A nanobody against a Kribbella recombinase domain

The surface this nanobody covers combines a helix bearing aromatic and charged side chains with a largely hydrophobic loop near the C-terminus. It belongs to a resolvase/invertase-type recombinase catalytic domain-containing protein from Kribbella. Nothing here is measured: every structure and outcome is a computed prediction.

Target sequence: MTSSELYGFLHEDAFTSARQADDARSRMAAFAERWDFRLTKVYAEVGGNASSAFEQLREAVNEHGVPVVVHSAAHLAPYGDVRTILNELEEPSGLPVMASEAY

Starting nanobody: QVQLQESGGGLVQAGGSLRLSCAASGSGFSSYIIGWYRQAPGKQRELVAVIVSTLTKYADSVKGRFTISRDNAKNTVYLQMDSLRPEDTAVYYCNAEYYLDPRLDYWGQGTQVTVSS

The predicted pose of the binder on its target:
Amino acid sequence: MTSSELYGFLHEDAFTSARQADDARSRMAAFAERWDFRLTKVYAEVGGNASSAFEQLREAVNEHGVPVVVHSAAHLAPYGDVRTILNELEEPSGLPVMASEAY
Amino acid sequence: QVQLQESGGGLVQAGGSLRLSCAASGSGFSSYIIGWYRQAPGKQRELVAVIVSTLTKYADSVKGRFTISRDNAKNTVYLQMDSLRPEDTAVYYCNAEYYLDPRLDYWGQGTQVTVSS
């Protein structure tokens, strides 16, 4: 099967309940389904980890050139200037970072 | 705010071709995922083709026959439809959704395509 792969990213500790985190993941899957992407991996920042999910996402995007959906662009703010990060994540695939929060 | 207007529909015989246009006014298309959808009478609206940046995608039923393209200078997206079949008969809709906020989701009014046998 030819697939348009998609990686997800969210900051799980930004949610106050497991239900909100599950809802965010469901919205991300709904986004992928709407636009016929295959959501192959979701990188979730769960706090307190020396090897962050964001660094793993960055490495995977650079290696494989897969586009990214975030829950919200605000989830990128802990890692620096959001506009700079969006451009960095977009460059390997040529596709913009997309957001699923409103799904 | 984006307003979308489809054009180029009509009556064509099977095997023929049509080109649909979706013209945007207001903001341009550069920050949007653009989809062509179609809806035949009594059926659910279905996604036919997608363009996001340089990526194009097609429903299996139209692969090899339909081509989506974009002219950013004219703020227009096209759907070239070749080798048309009676089952392609539908109202075709253009949709634009903002990359970073899907609440900004806009639809055109639709254009009728009728393929006679």
């Amino acid at each position: 099967m030819t697939s348009s792969e998609l990686y997800g990213f969210l900051h799980e500790d930004a949610f106050t309940s497991a239900r909100q985190a599950d809802d965010a993941r469901s919205r991300m899957a709904a986004f992928a389904e709407r636009w016929d992407f295959r959501l192959t991996k979701v990188y979730a920042e769960v706090g307190g980890n020396a090897s962050s999910a964001f660094e793993q996402l960055r490495e995977a995007v650079n290696e494989h050139g897969v586009p990214v959906v975030v829950h919200s662009a605000a989830h990128l703010a802990p890692y620096g200037d959001v506009r700079t990060i969006l451009n960095e994540l977009e460059e390997p695939s040529g596709l913009p970072v997309m957001a699923s929060e409103a799904y | 705010q984006v307003q979308l207007q489809e054009s180029g529909g009509g009556l064509v015989q099977a095997g023929g071709s049509l080109r649909l246009s979706c013209a945007a006014s207001g903001s341009g298309f550069s920050s949007y995922i653009i989809g062509w959808y179609r809806q035949a009478p009594g059926k659910q609206r279905e996604l036919v083709a997608v363009i996001v940046s340089t990526l194009t995608k097609y429903a299996d039923s139209v692969k090899g026959r339909f081509t989506i393209s974009r002219d950013n200078a004219k703020n227009t997206v096209y759907l070239q439809m070749d080798s048309l079949r009676p089952e392609d008969t539908a109202v075709y809709y253009c949709n634009a959704e903002y990359y970073l906020d899907p609440r900004l989701d806009y639809w055109g009014q639709g254009t009728q395509v009728t393929v006679s046998s």

Numbering runs sequentially along each chain, without an antibody scheme. The target's helix presents F31, R34 and W35, and its loop runs from G94 to A102. Mutations are always in the binder. Each design is compared with the working design, the best so far, which changes only when mutations are kept.

How would N95G change the interaction with the target?

Result: It is predicted to weaken it greatly. N95, in CDR3, hydrogen-bonds to the target's R34, and with glycine the model finds no reliable binding arrangement. Glycine removes that bond and also loosens the backbone, so the lost contact may be only part of the cost.

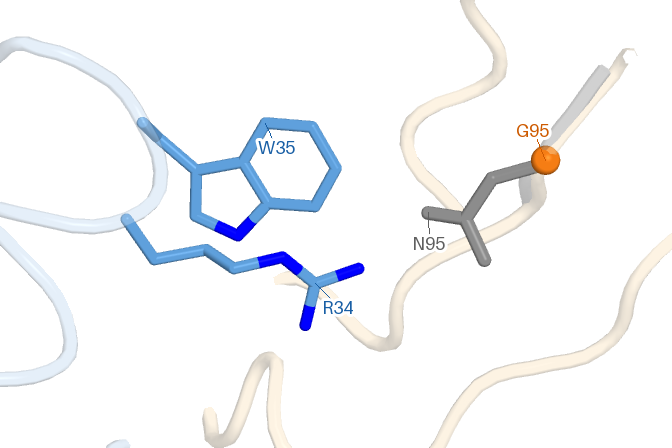
N95G near target R34 and W35, with the old side chain in gray, the new in orange and target residues in blue, as in all close-ups. The close-ups each come from a single predicted structure, whose polar contacts are dashed; only those that persist from model to model count as bonds in the text.

Is I33W/L100I bad news for binding?

Result: Yes, predicted binding suffers badly. I33, in CDR1, nestles against the target's F31, W35 and M98, while L100 in CDR3 only grazes the target. The variant has no convincing placement. Tryptophan may be too bulky for that hydrophobic cluster, though either mutation could be responsible.

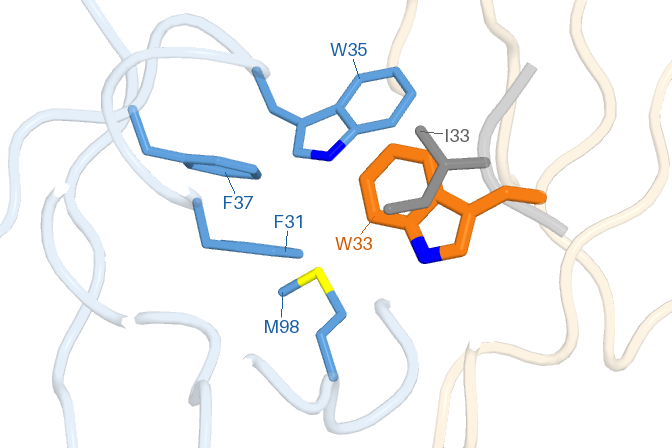
I33W beside target F31, W35, F37 and M98.

Does L55N/N95E leave the binder's affinity intact?

Result: Yes, predicted affinity is about the same, and the pair is not kept. In CDR2, L55 rests on the target's F37 and L95. Asparagine stays against F37 and adds hydrogen bonds to the target's S4 and the backbone of W35 and D36. The binder's E95 makes no lasting contact, and the whole nanobody shifts, drawing I33 away from target F31 and M98. Gains and losses seem to cancel.

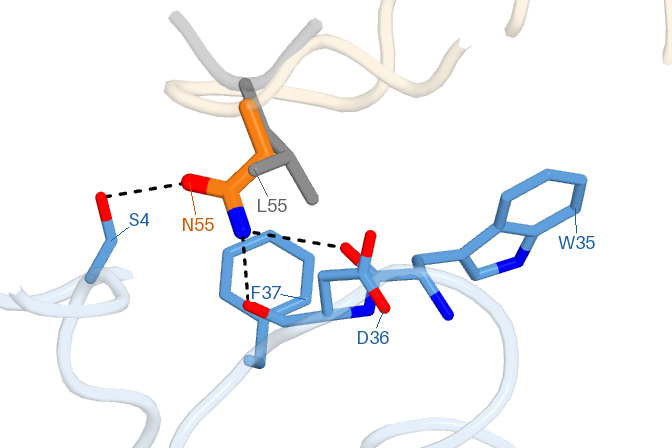
L55N with target S4, W35, D36 and F37, the old binder overlaid on the new pose.

How would G35D/Y99D change the interaction?

Result: It would weaken it sharply in the model, leaving no dependable pose. G35 in CDR1 just brushes the target's W35. Y99 in CDR3 lies against target P96 and M98 and forms a backbone hydrogen bond with target A99. Both mutations put a charge near nonpolar surface, where shedding water is probably costly.

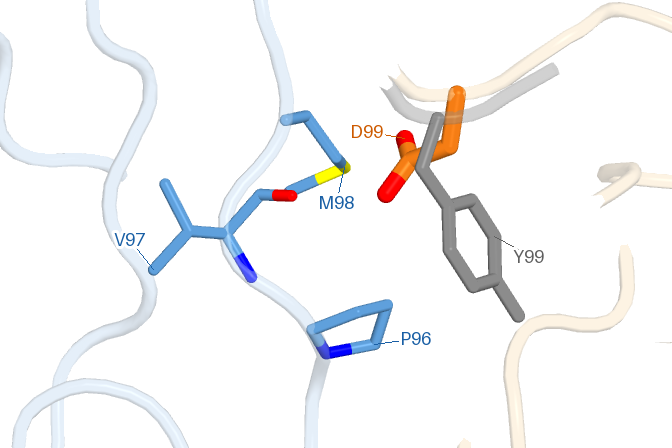
Y99D near target P96, V97 and M98.

Does binding suffer with I33V/N95E?

Result: Yes, predicted binding falls steeply, and the complex becomes uncertain. Valine offers less side chain to fill the space by the target's F31, W35 and M98, while glutamate replaces the asparagine that bonds to target R34. N95E was tolerated alongside L55N, which casts suspicion on I33V, although N55 may have compensated in that design.

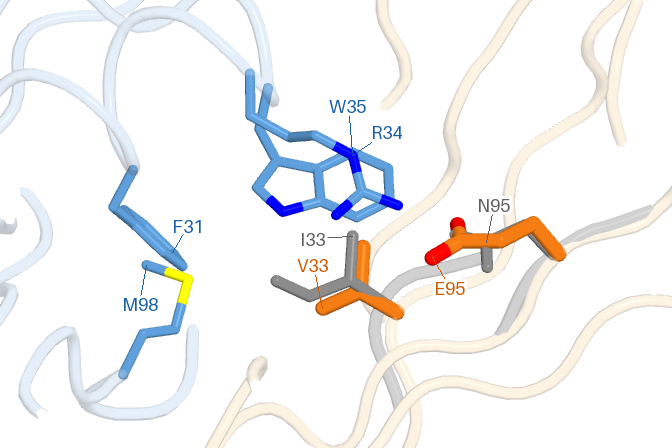
I33V/N95E near target F31, R34, W35 and M98.

Does affinity survive I34F/K57N?

Result: No, predicted affinity drops a long way. I34 in CDR1 has only glancing contact with the target's W35, whereas K57 in CDR2 hydrogen-bonds to target S4 and the backbone of D36. No clear pose emerges. Asparagine may lack lysine's reach, or phenylalanine may crowd the nanobody's own interior.

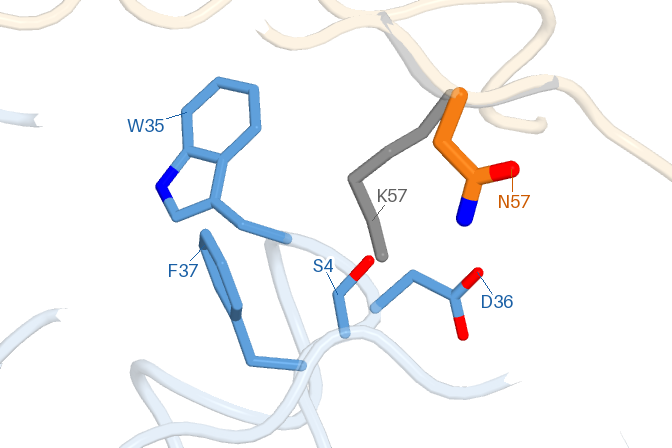
K57N near target S4, W35, D36 and F37.

What would I34L/E97G do to the interaction?

Result: It is expected to weaken it severely. E97 in CDR3 forms a salt bridge with the target's R34, and both hydrogen-bonds to and leans on target W35 and Y103. Glycine has no side chain for any of this, and the model cannot settle the variant on the target. That seems the likelier cause, but I34L is not tested alone.

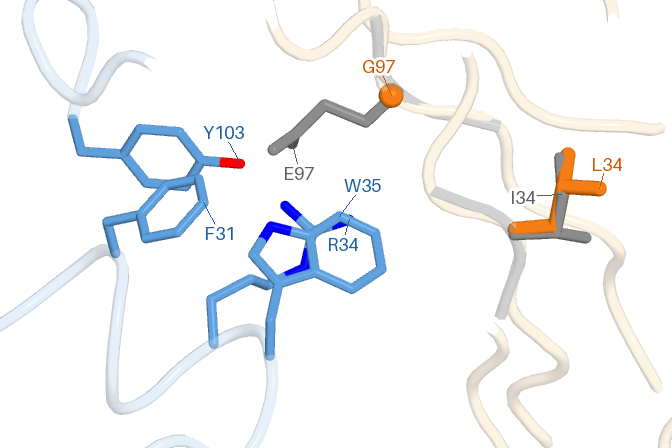
I34L/E97G with target F31, R34, W35 and Y103.

Is L100N bad news for binding?

Result: Yes, modelled binding is far poorer, with no trustworthy pose. L100 only skims the target's L86, V97 and A99, so its contacts hardly explain such a loss. Those neighbors are all nonpolar, however, and a polar amide may suit them poorly.

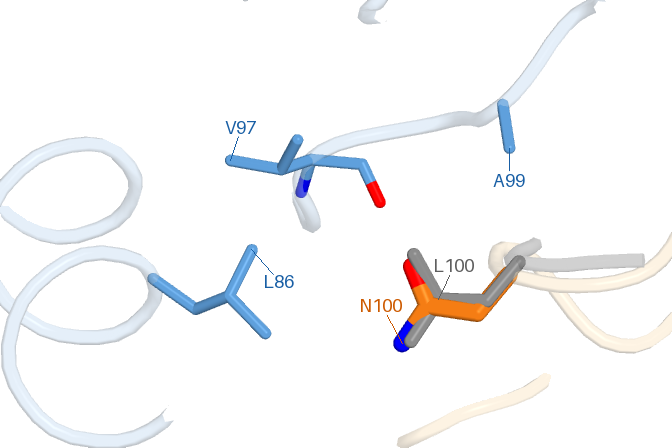
L100N near target L86, V97 and A99.

Does D101R leave affinity intact?

Result: No, computed affinity plunges. D101 in CDR3 scarcely meets the target's A102, yet arginine leaves the binding arrangement unresolved. The contacts do not explain this; the charge reversal might disturb the shape of CDR3.

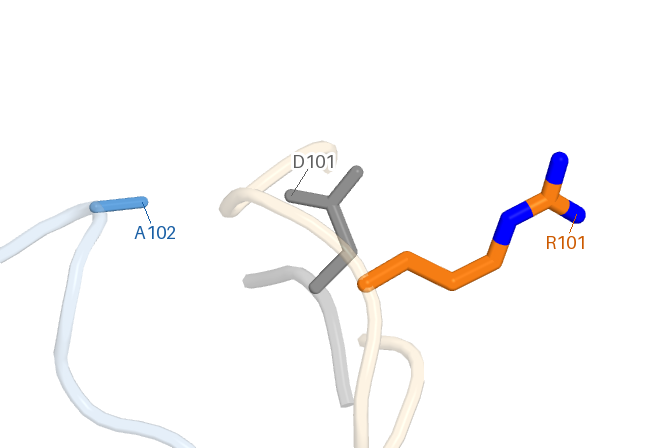
D101R beside target A102.

How would G35S/Y99P change the interaction?

Result: It is predicted to weaken it drastically, leaving no credible pose. Proline lacks a backbone NH and restricts the chain, which could disrupt the pairing of binder Y99 with the target's A99. Serine also adds bulk near target W35, so the blame cannot be assigned.

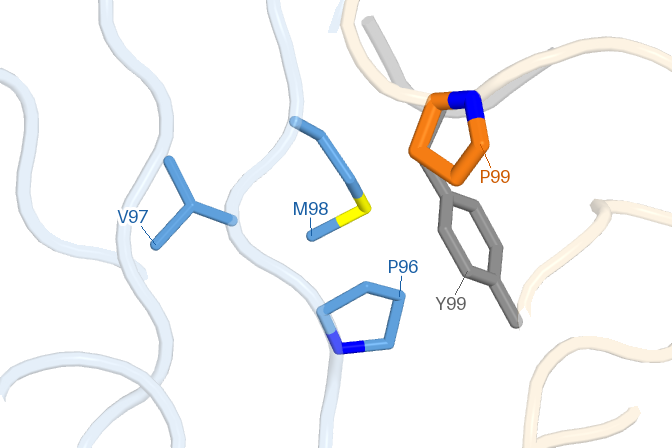
Y99P near target P96, V97 and M98.

Does I34V/R103T spell trouble for binding?

Result: No, predicted binding rises, and both mutations join the working design. The binder's V34 brushes target W35 just as isoleucine did. In CDR3, R103 rested on the target's A102, and threonine has less contact there. Nothing here accounts for the gain, which may come from how the binder's own loops sit.

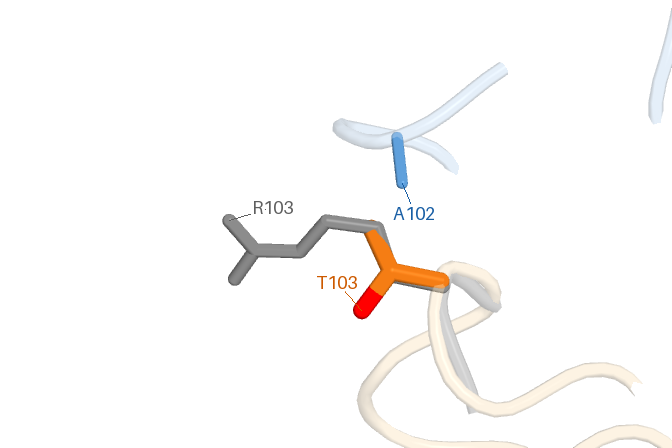
R103T beside target A102.

Is affinity preserved with I33P?

Result: No, predicted affinity collapses, and the model cannot place the binder with any certainty. Proline probably cannot fill isoleucine's place against the target's F31, W35 and M98, and it may distort the CDR1 backbone too. This time the loss traces to position 33 alone.

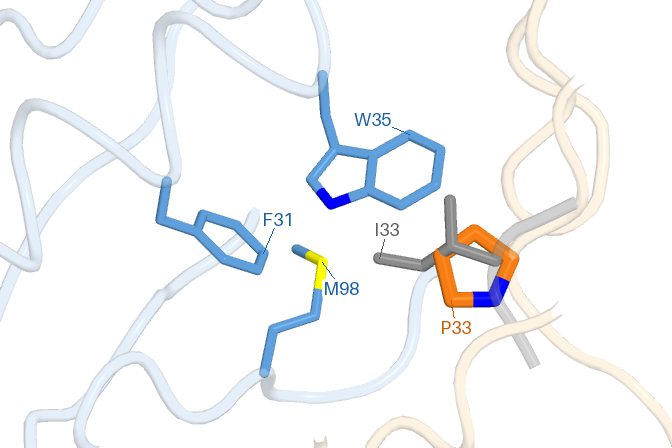
I33P with target F31, W35 and M98.

How would E97Y affect the interaction?

Result: It would weaken it greatly in the model. Glutamate fits among the target's R34, W35 and Y103, while tyrosine yields no reliable complex. A large, rigid ring probably cannot reproduce the close fit and hydrogen bond to W35.

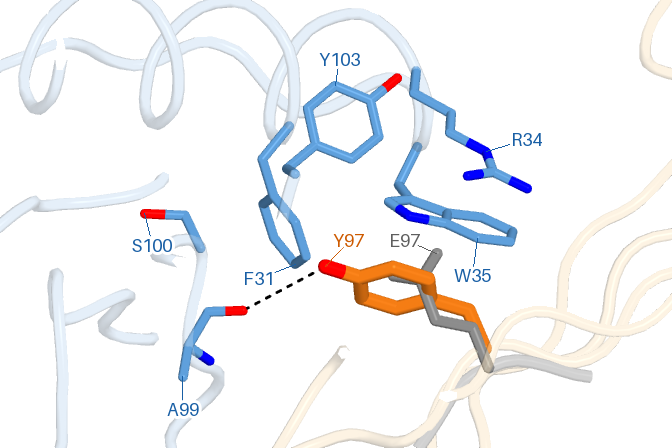
E97Y among target F31, R34, W35, A99, S100 and Y103.

Is I33F/D105L bad news for binding?

Result: Yes, predicted binding suffers heavily, and no firm pose remains. Phenylalanine brings a large ring to isoleucine's spot by the target's F31, W35 and M98. Leucine removes the salt bridge from D105 in CDR3 to target R34. Either could do the damage.

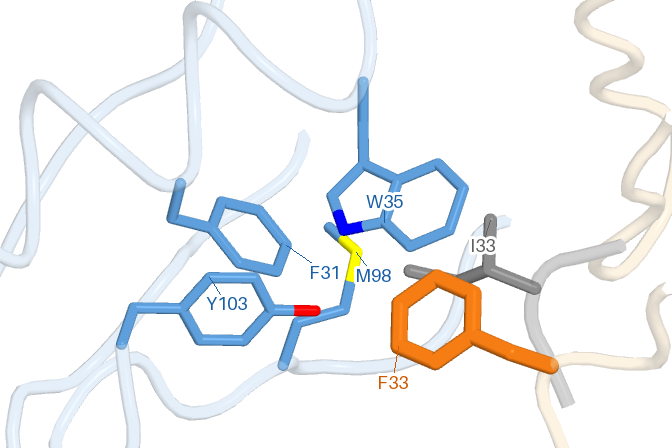
I33F near target F31, W35, M98 and Y103.

Does S53R leave affinity intact?

Result: Predicted affinity actually increases, and S53R is kept. In CDR2, serine hydrogen-bonds to the backbone of the target's G94 and touches L95. Arginine lies along target L95 and P96 and reaches E90 to form a salt bridge. Its long aliphatic stem and charged tip appear well matched to a hydrophobic patch with an acid at its edge.

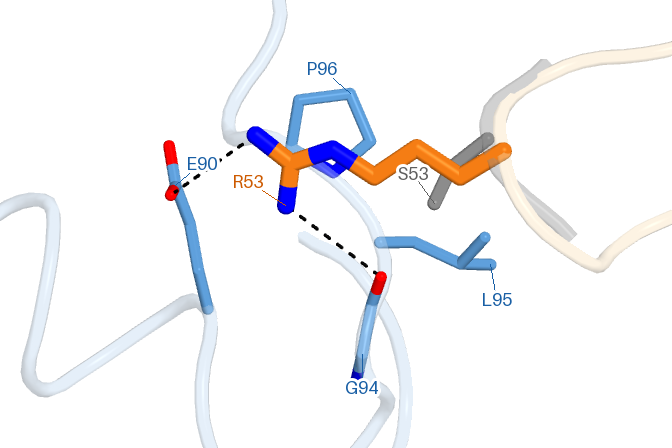
S53R with target E90, G94, L95 and P96.

How would R53D change the interaction?

Result: It is predicted to weaken it. The salt bridge to the target's E90 disappears, and aspartate only grazes G94, L95 and P96. It is short and shares E90's charge, which plausibly explains the loss. New contact between binder L100 and target M98 does not make up for it.

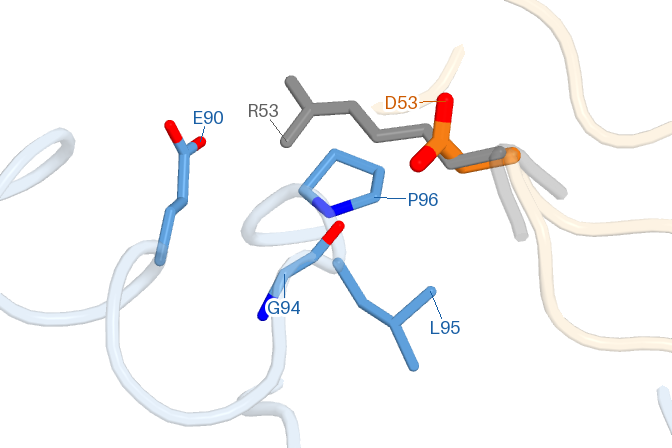
R53D with target E90, G94, L95 and P96.

Does binding suffer with E97Q/Y98N?

Result: No, predicted binding improves, and both mutations are kept. Q97 retains the hydrogen bond and packing with the target's W35 but gives up the R34 salt bridge and the contact with target Y103. The binder's position 98 has no lasting contact before or after. Elsewhere in CDR3, L100 settles onto target L86, and P102 trades target Y103 for S100 and E101, while framework Y37 loses its bond to target R34. The resettled loop may explain the gain, though neither mutation can be credited alone. Evidently position 97 can do without a charge.

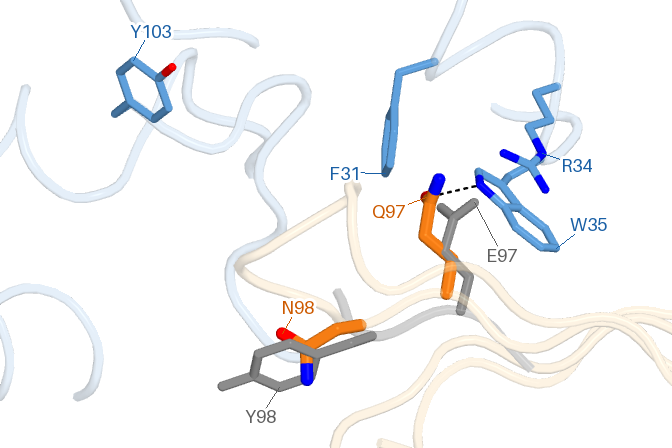
E97Q/Y98N with target F31, R34, W35 and Y103.

Does affinity hold with Y99S/T103R?

Result: No, predicted affinity drops. Serine keeps tyrosine's contacts with the target's P96 and M98 and the backbone bond to A99, while the binder's position 103 brushes target A102 either way. The contacts leave the loss unexplained. Serine may cover less hydrophobic surface, or restoring arginine may undo part of an earlier gain.

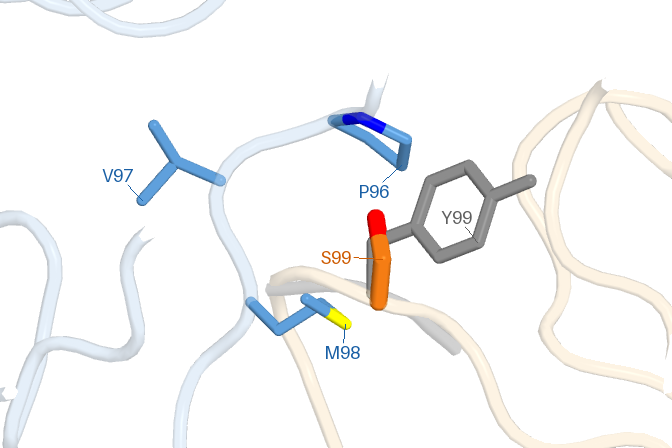
Y99S with target P96, V97 and M98.

How would R53L change the interaction?

Result: It is predicted to weaken it greatly. Leucine still sits against the target's L95 and P96, but loses the salt bridge to E90 and the hydrogen bond to the G94 backbone that arginine makes in the working design. Hydrophobic contact alone appears insufficient here.

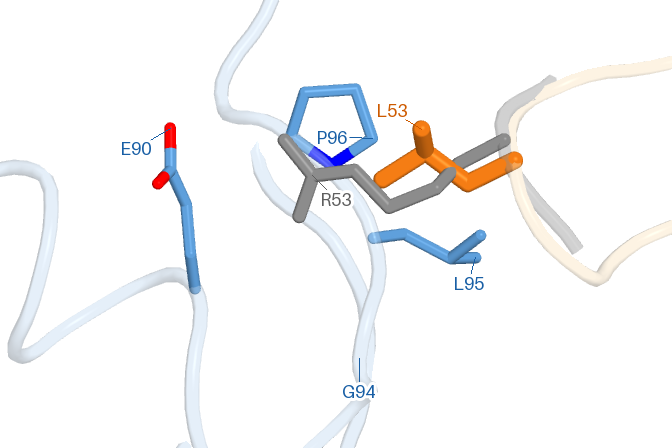
R53L with target E90, G94, L95 and P96.

The best design overall carries I34V/S53R/E97Q/Y98N/R103T. It is predicted to bind far better than the starting nanobody, with a confidently modelled interface.

Final nanobody: QVQLQESGGGLVQAGGSLRLSCAASGSGFSSYIVGWYRQAPGKQRELVAVIVRTLTKYADSVKGRFTISRDNAKNTVYLQMDSLRPEDTAVYYCNAQNYLDPTLDYWGQGTQVTVSS

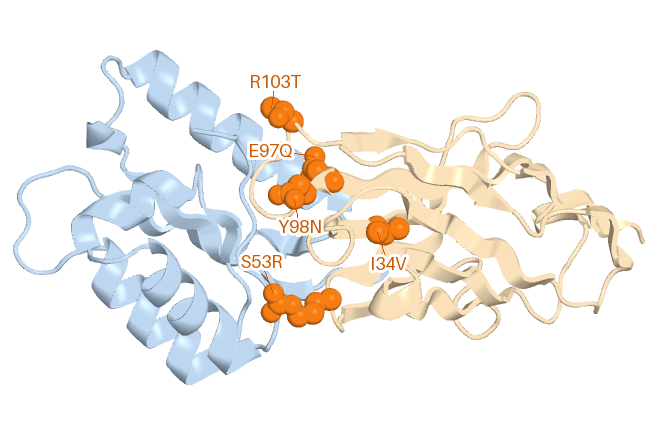
The final complex, with the target in pale blue, the binder in pale orange and side chains that differ from the start as orange spheres.

So what does this target want? The predictions favor a closely fitted hydrophobic center. The binder's I33 sits against target F31, W35 and M98, and every design replacing it fares much worse, though only proline is tested alone. Position 97 suits a mid-sized polar side chain, glutamine or glutamate, that hydrogen-bonds to target W35. Along the target's loop, the favored binder residues are Y99, with its backbone bond to target A99, and a nonpolar L100 near target L86 and V97.

Around that center, the predictions favor polar side chains that reach their partners. The clearest case is arginine at binder position 53, spanning target L95 and P96 to meet E90. The binder's N95 and D105 engage target R34, and K57 bonds to the target backbone around D36, although the evidence for D105 and K57 comes from paired mutations.

The predictions argue against proline at binder position 33, aspartate or leucine at 53, glycine at 95, tyrosine at 97, asparagine at 100 and arginine at 101. The last two are a reminder that a residue making little contact with the target is not necessarily free to change.